# Tuning a minibinder against a bacterial sulfurtransferase

The target is a bacterial sulfurtransferase.

Target sequence: MKSVQKLLASTAMAALLALPASAMADHHGEMKVKITPKIGKVSVMHNGKSVDIMRNQDQSHMVNPAFAKTSRKCPPFCIQPMNLGSGVETVGEVEVIHYAKRLSDGDSSVMLVDSRTPEWVTRGTIPGAVNIPFTKLAPSMGADPVTIADQMIEFGAKEQDGMWDFRDAKTIVLFCNGMWCGQSPMSIKTLLRFGYPADKIKWFRGGMQTWEVLGLTIVK

Starting binder: SLEEKMEELKNSPPKEYYDIVEENIDGKEIKTKEQFEDQVIEAAEKAVEDEDVYYGLQYVYEKLFR

The two are predicted to dock like this:
Amino acid sequence: MKSVQKLLASTAMAALLALPASAMADHHGEMKVKITPKIGKVSVMHNGKSVDIMRNQDQSHMVNPAFAKTSRKCPPFCIQPMNLGSGVETVGEVEVIHYAKRLSDGDSSVMLVDSRTPEWVTRGTIPGAVNIPFTKLAPSMGADPVTIADQMIEFGAKEQDGMWDFRDAKTIVLFCNGMWCGQSPMSIKTLLRFGYPADKIKWFRGGMQTWEVLGLTIVK
Amino acid sequence: SLEEKMEELKNSPPKEYYDIVEENIDGKEIKTKEQFEDQVIEAAEKAVEDEDVYYGLQYVYEKLFR
Repeated sequence: MKSVQKLLASTAMAALLALPASAMADHHGEMKVKITPKIGKVSVMHNGKSVDIMRNQDQSHMVNPAFAKTSRKCPPFCIQPMNLGSGVETVGEVEVIHYAKRLSDGDSSVMLVDSRTPEWVTRGTIPGAVNIPFTKLAPSMGADPVTIADQMIEFGAKEQDGMWDFRDAKTIVLFCNGMWCGQSPMSIKTLLRFGYPADKIKWFRGGMQTWEVLGLTIVK
Repeated sequence: SLEEKMEELKNSPPKEYYDIVEENIDGKEIKTKEQFEDQVIEAAEKAVEDEDVYYGLQYVYEKLFR
């Protein structure tokens, strides 16, 4: 028993230990770099294609240089507070992943919004996100009234007697580049000024920077 | 060039943000990219209590220097 158990345990343990970390993630379904202890990856839909949200399995991978800069001038790139106020919930990466899964599973009451301009989005966004630039939403940025109205309808608002009715409006999760980025905060404040219910707005404060620092999947 | 960046500013962000930066540099001799950058920063510093202007100037800075 001792010799057989030792040989069987050594063979199984040697096989698992002998495999490189990246090979175990690909060939065994077991992942060395999970999202949480219980979640290795989450399959979602992005533009009609299935995408796995997971962390980069190369443990020596370094953050995208576009997000490696630490010391931006303040003003105008000051660190945002944890909360924007007005009853808007701040969420993190795990919550964003759960929202992306809900959306992918057919929950049309949720929307994940990249508030950045298109130039950033072509470099990569969060799977399941739609690009609704703050420049197309905020009147202060020159957004035209027809574009704003179409967007409110896409969010599930209805025009009733010259006013917006948000009773059936979606829960929307907005993000931009990072904790210094004003693009999603400006979109959120614009929505609040239109009367969008604060409890239907979520802010992903960490944005693309914290998403990429954690090695999470991006799509182009 | 600085001239190309200033022309892009006039055509990209709303005129109000261009006017704010232009007012801040009015009468000053701006010869370098760094000197113009300082004017955008000063304008944003003056606007810290007006979030629409502040975030708009953040976008101007990113457009011109990022």

All structures and outcomes here come from computational predictions of the interface, and none has been measured.

## Step 1: Y17E and E62I

Together, Y17E and E62I are predicted to be strongly deleterious. In the starting binder, Y17 lies against target S140 and M141 and hydrogen-bonds to the S140 backbone, while E62 rests on target W120 and hydrogen-bonds to Q183. The variant cannot be placed reliably on the target, so the starting design remains the baseline.

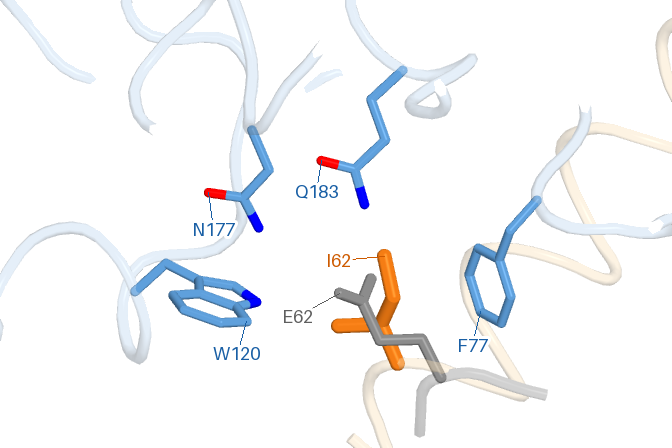
E62I near target F77, W120, N177 and Q183, with the old side chain gray, the new one orange and target residues blue. The close-ups each come from a single predicted structure, whose polar contacts are dashed; the text follows the consensus of the predictions, so the two can differ.

## Step 2: E62I

E62I alone is expected to reduce affinity sharply. Again no reliable binding mode emerges, even with Y17 intact. Isoleucine's side chain cannot hydrogen-bond to target Q183, which suggests that this site needs a polar tip. The baseline keeps its glutamate.

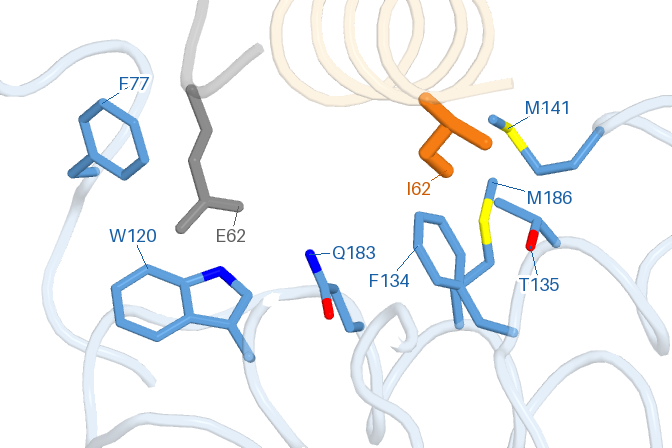
E62I, laid onto the baseline pose, among target F77, W120, F134, T135, M141, Q183 and M186.

## Step 3: Y55D

Y55D is predicted to destabilize the complex severely. The tyrosine covers target G182, P185 and M186 and hydrogen-bonds to Q80, whereas the aspartate variant has no convincing placement. A short, charged side chain probably suits this largely nonpolar patch poorly. Y55 stays.

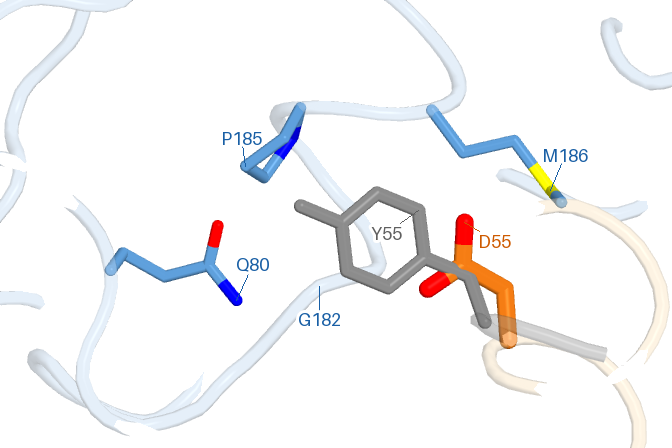
Y55D beside target Q80, G182, P185 and M186.

## Step 4: E16K and R66E

With E16K and R66E, the design is expected to be a stronger binder. R66 only grazes target R72, a like charge, while E66 forms salt bridges with target K69 and R72. Position 16 goes from no lasting contact to brushing target S140. The new charge pairing is the likelier explanation, though neither swap is tested alone. Both enter the baseline.

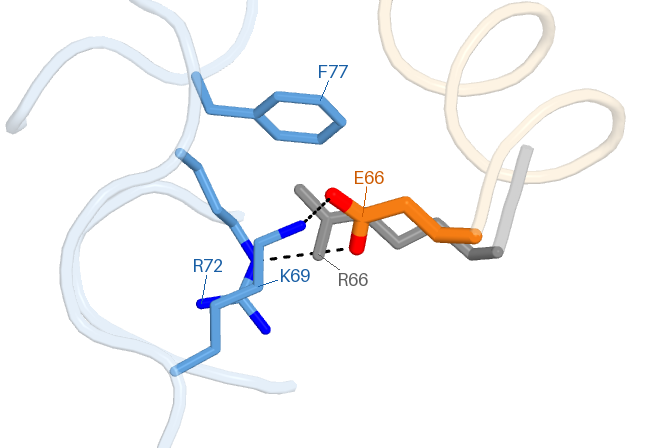
R66E with target K69, R72 and F77.

## Step 5: I41K and Y61F

The pair I41K and Y61F is predicted to be deleterious. Position 41 still meets target K73, but now sets one positive charge beside another. F61 keeps the tyrosine's contacts with target P76 and F77 and adds K73. Repulsion is a plausible cause, although the lost hydroxyl could also matter. Neither swap is kept.

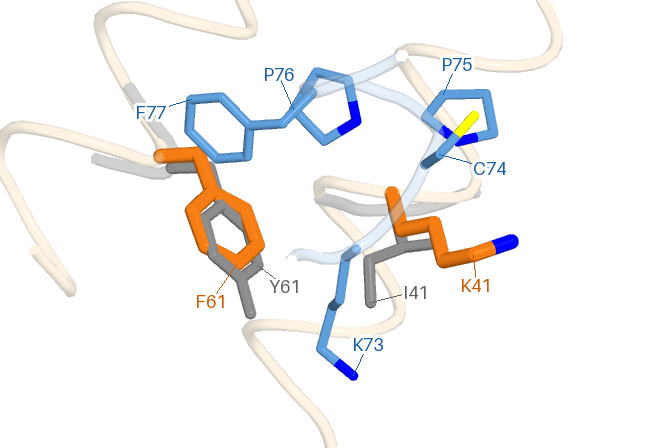
Y61F and I41K along target K73, C74, P75, P76 and F77.

## Step 6: Y59L and E62Q

Combining Y59L with E62Q is expected to reduce affinity. Y59 spans target F134 and M141, while the smaller leucine reaches only F134. Q62 preserves the hydrogen bond to target Q183 but leans on F77 instead of W120. Losing either the ring or the charge could be responsible, and the baseline stands.

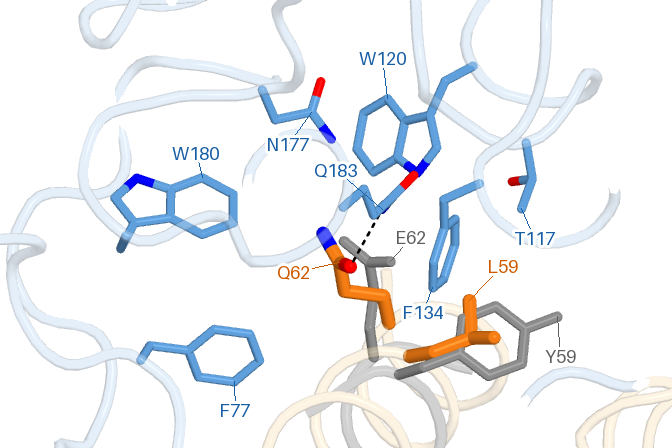
E62Q and Y59L among target F77, T117, W120, F134, N177, W180 and Q183.

## Step 7: E62Q and E66L

A weaker binder is expected from E62Q with E66L. Q62 again shifts from target W120 to F77, and L66 trades the salt bridges to target K69 and R72 for nonpolar contact with F77. Binder Q58 also loses its hydrogen bond to the target W180 backbone. The new packing apparently cannot make up for the lost polar interactions, and both swaps are dropped.

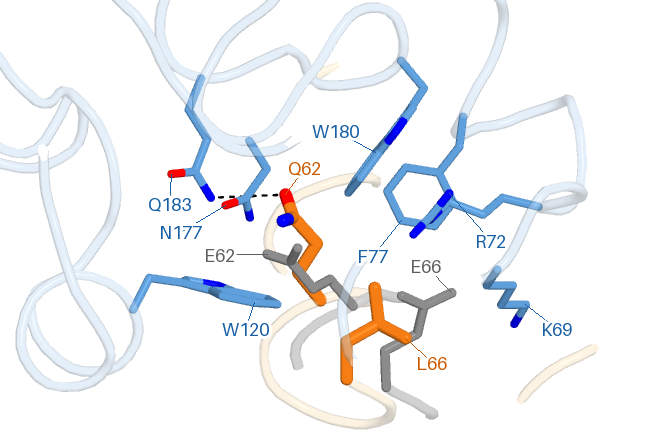
E62Q and E66L with target K69, R72, F77, W120, N177, W180 and Q183.

## Step 8: P14V and Y59F

P14V and Y59F are together predicted to stabilize the complex. Valine touches target M141, as proline does. F59 retains target F134 and M141 and adds T117 and T135, so the ring may settle more snugly without its hydroxyl, though the swaps cannot be credited separately. Both join the baseline.

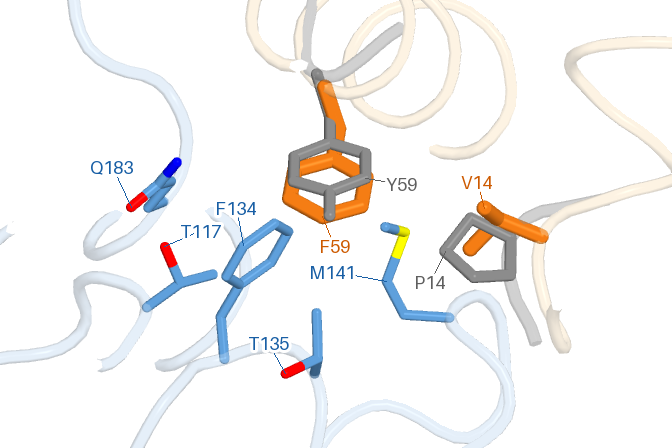
Y59F and P14V near target T117, F134, T135, M141 and Q183.

## Step 9: E45I and Y55H

E45I plus Y55H is expected to reduce affinity greatly. Position 45 stays against target P75. H55 still meets target G182 and M186 but loses the hydrogen bond to Q80, perhaps because it is shorter. Together with step 3, this hints that the site prefers tyrosine, although E45I may contribute. The baseline is unchanged.

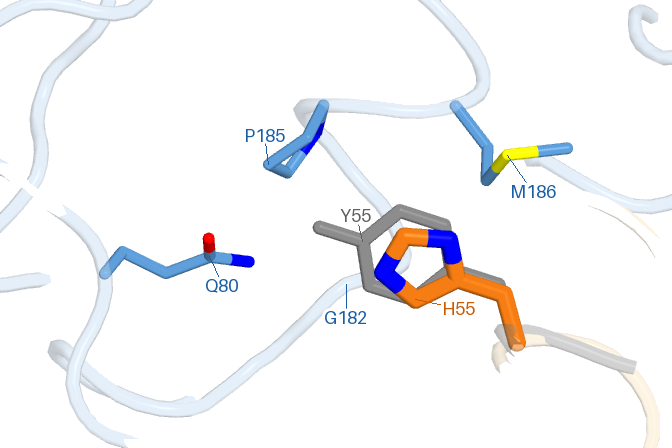
Y55H beside target Q80, G182, P185 and M186.

## Step 10: A44M

A44M is predicted to be highly beneficial. Alanine reaches only target P76, whereas methionine lies across both P75 and P76, and binder I41 now meets P75 too. The long, flexible side chain probably buries more of these nonpolar rings. That appears to outweigh losses elsewhere, including the salt bridge from binder D52 to target R193. This variant becomes the baseline.

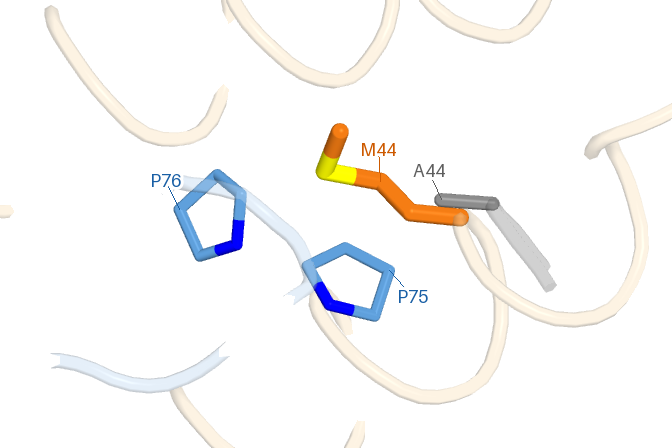
A44M against target P75 and P76.

## Step 11: Y61I and E62A

With Y61I and E62A, the design is expected to be a far weaker binder. In the baseline, Y61 covers target P76 and F77, and E62 hydrogen-bonds to target W120, N177 and Q183. Without the ring and the carboxylate, no dependable complex is modelled. Step 2 suggests that losing E62 could be enough, and both swaps are set aside.

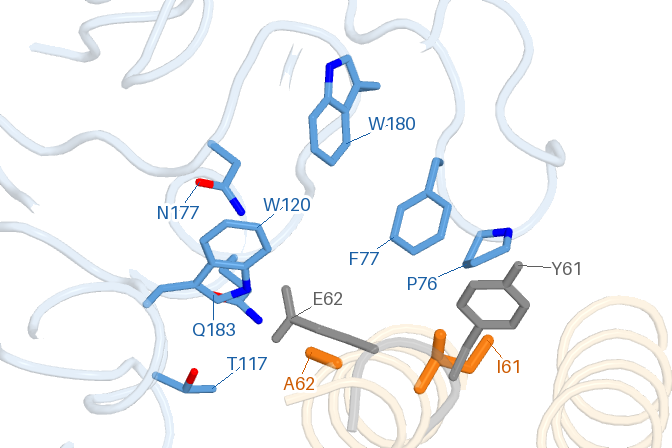
E62A and Y61I among target P76, F77, T117, W120, N177, W180 and Q183.

## Step 12: E51Y and F59Y

E51Y with F59Y is predicted to destabilize the complex. Position 51 gives up its salt bridge to target K189, instead lying against K189 and R193 and hydrogen-bonding to the latter. Restoring tyrosine at 59 loses contact with target T117. This fits a preference for phenylalanine, but the missing salt bridge could equally be the cause. Neither swap carries forward.

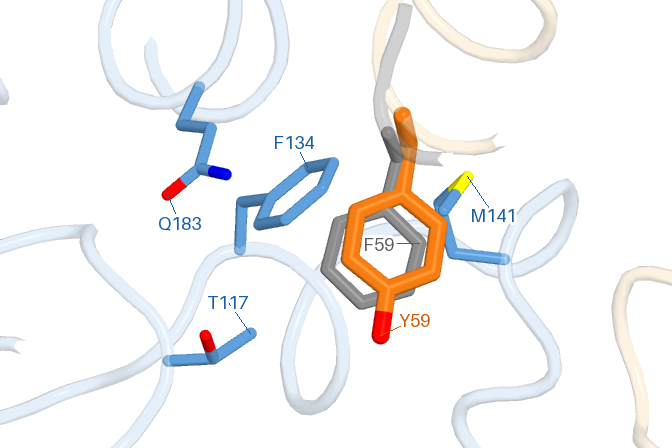
F59Y near target T117, F134, M141 and Q183.

## Step 13: E23K and I25V

E23K and I25V are predicted to be neutral as a pair. Both sit in the binder's second helix and make no persistent target contact before or after, which probably explains the indifference. The baseline stays as it is.

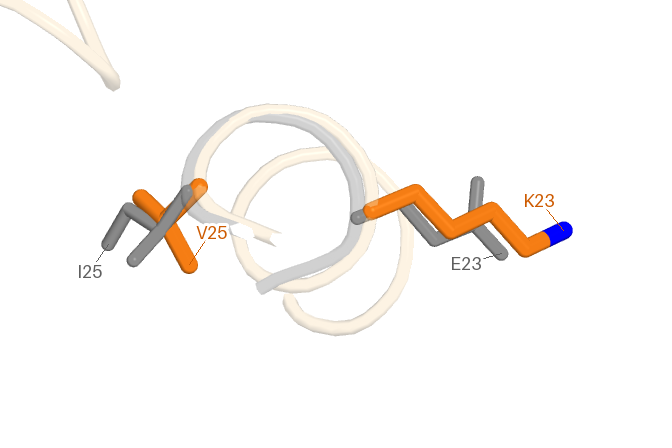
E23K and I25V, with no target residue close enough to draw.

## Step 14: Y54I

Y54I is expected to reduce affinity drastically. The tyrosine, in the binder's fourth helix, rests against target P75, while the isoleucine variant has no trustworthy placement. Aromatic rings stack well on proline, and a branched aliphatic side chain probably cannot reproduce that flat contact. Y54 is retained.

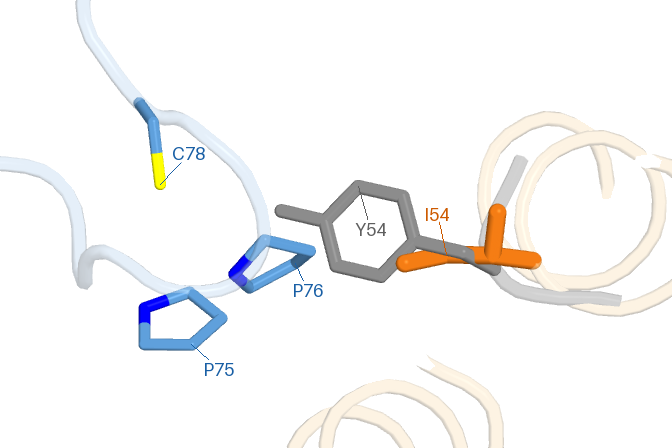
Y54I beside target P75, P76 and C78.

## Step 15: V53K

V53K is expected to leave affinity essentially unchanged. Although it neighbors binder Y54, position 53 does not steadily engage the target as either valine or lysine. Successive helix residues point about 100 degrees apart, so this one likely faces away from the interface. The swap is not adopted.

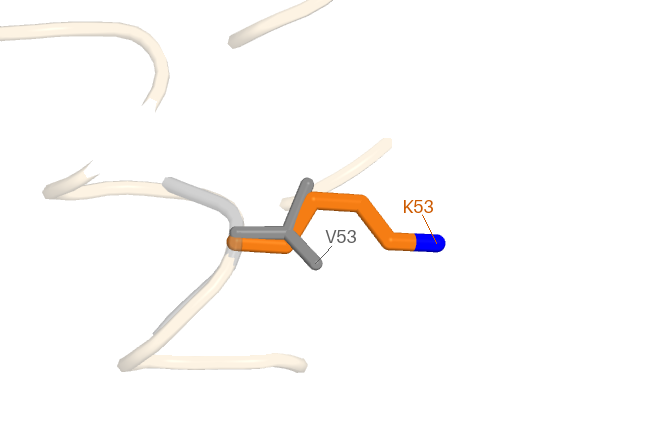
V53K, with no target residue near enough to show.

## Step 16: M44E and K63R

M44E combined with K63R is predicted to be very deleterious. E44 still reaches target P75 and P76, but brings a charge to their nonpolar rings. R63 loses the salt bridge that K63 makes with target E119, despite keeping the positive charge. Either change could be costly, and the baseline keeps M44 and K63.

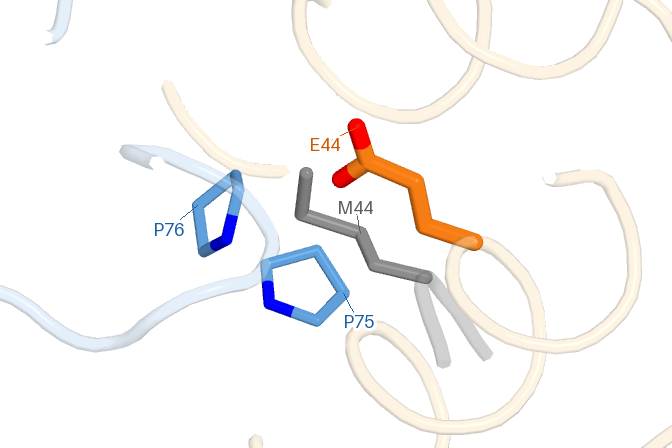
M44E against target P75 and P76.

## Step 17: Y61K and E62Y

Y61K and E62Y are predicted to destabilize the complex heavily. The variant's position on the target is too uncertain to assign contacts. Lysine probably replaces the ring against target P76 and F77 poorly, and a bulky tyrosine is unlikely to recreate glutamate's hydrogen bonds to target W120, N177 and Q183. Both are discarded.

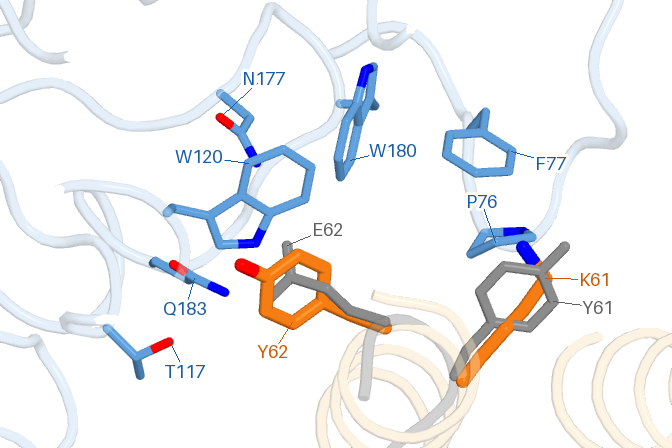
E62Y and Y61K, laid onto the baseline pose, with target P76, F77, T117, W120, N177, W180 and Q183.

## Step 18: K16G and Y54Q

A much weaker binder is expected from K16G with Y54Q. Q54 loses the ring's contact with target P75. G16 no longer brushes target S140, and binder Y17 loses its hydrogen bond to that residue's backbone. The missing ring echoes step 14, though glycine may also loosen the binder's second helix. The baseline holds.

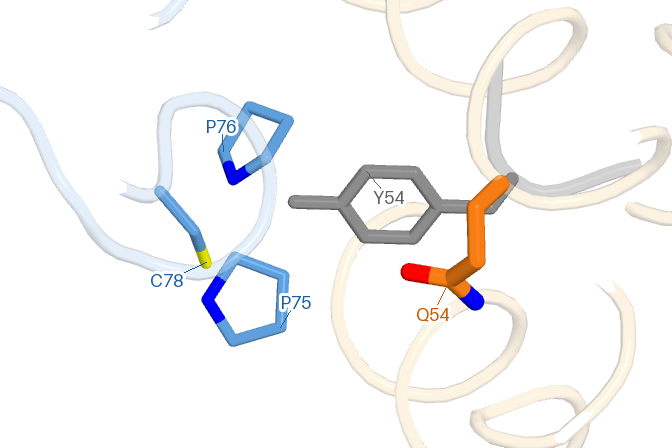
Y54Q beside target P75, P76 and C78.

## The best design

The best design is the step 10 variant, which carries P14V, E16K, A44M, Y59F and R66E. It has a confidently modelled interface and is expected to bind far more strongly than the starting design.

Final binder: SLEEKMEELKNSPVKKYYDIVEENIDGKEIKTKEQFEDQVIEAMEKAVEDEDVYYGLQFVYEKLFE

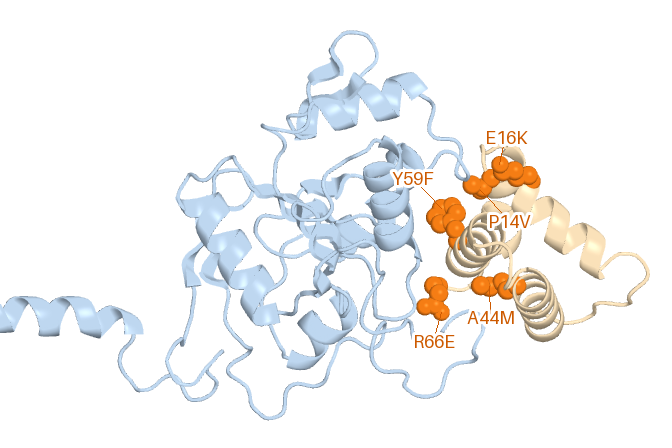
The final complex, with the target pale blue, the binder pale orange and side chains that differ from the start as orange spheres.

## What this target wants

The predictions favor nonpolar cover for target P75, P76 and F77. Methionine at binder position 44 and tyrosine at 54 have the clearest support, while the case for I41 and Y61 rests on paired swaps.

Along the binder's fourth helix, they favor tyrosine at 55 against target G182 and M186, and glutamate at 62 to hydrogen-bond with target W120, N177 and Q183. Phenylalanine appears to suit 59, beside target F134 and M141. Binder Q58 hydrogen-bonds to the target backbone, but no swap tests it.

Complementary charges also seem to help: binder E66 with target R72, binder E51 with target K189, and binder K63 with target E119, though none is tested in isolation.

The predictions argue against replacing E62, shrinking or removing the rings at 54 and 55, and, more tentatively, putting a charge at 41, 44 or 61. Binder positions 23, 25 and 53 tolerate the swaps tried but offer no predicted gain.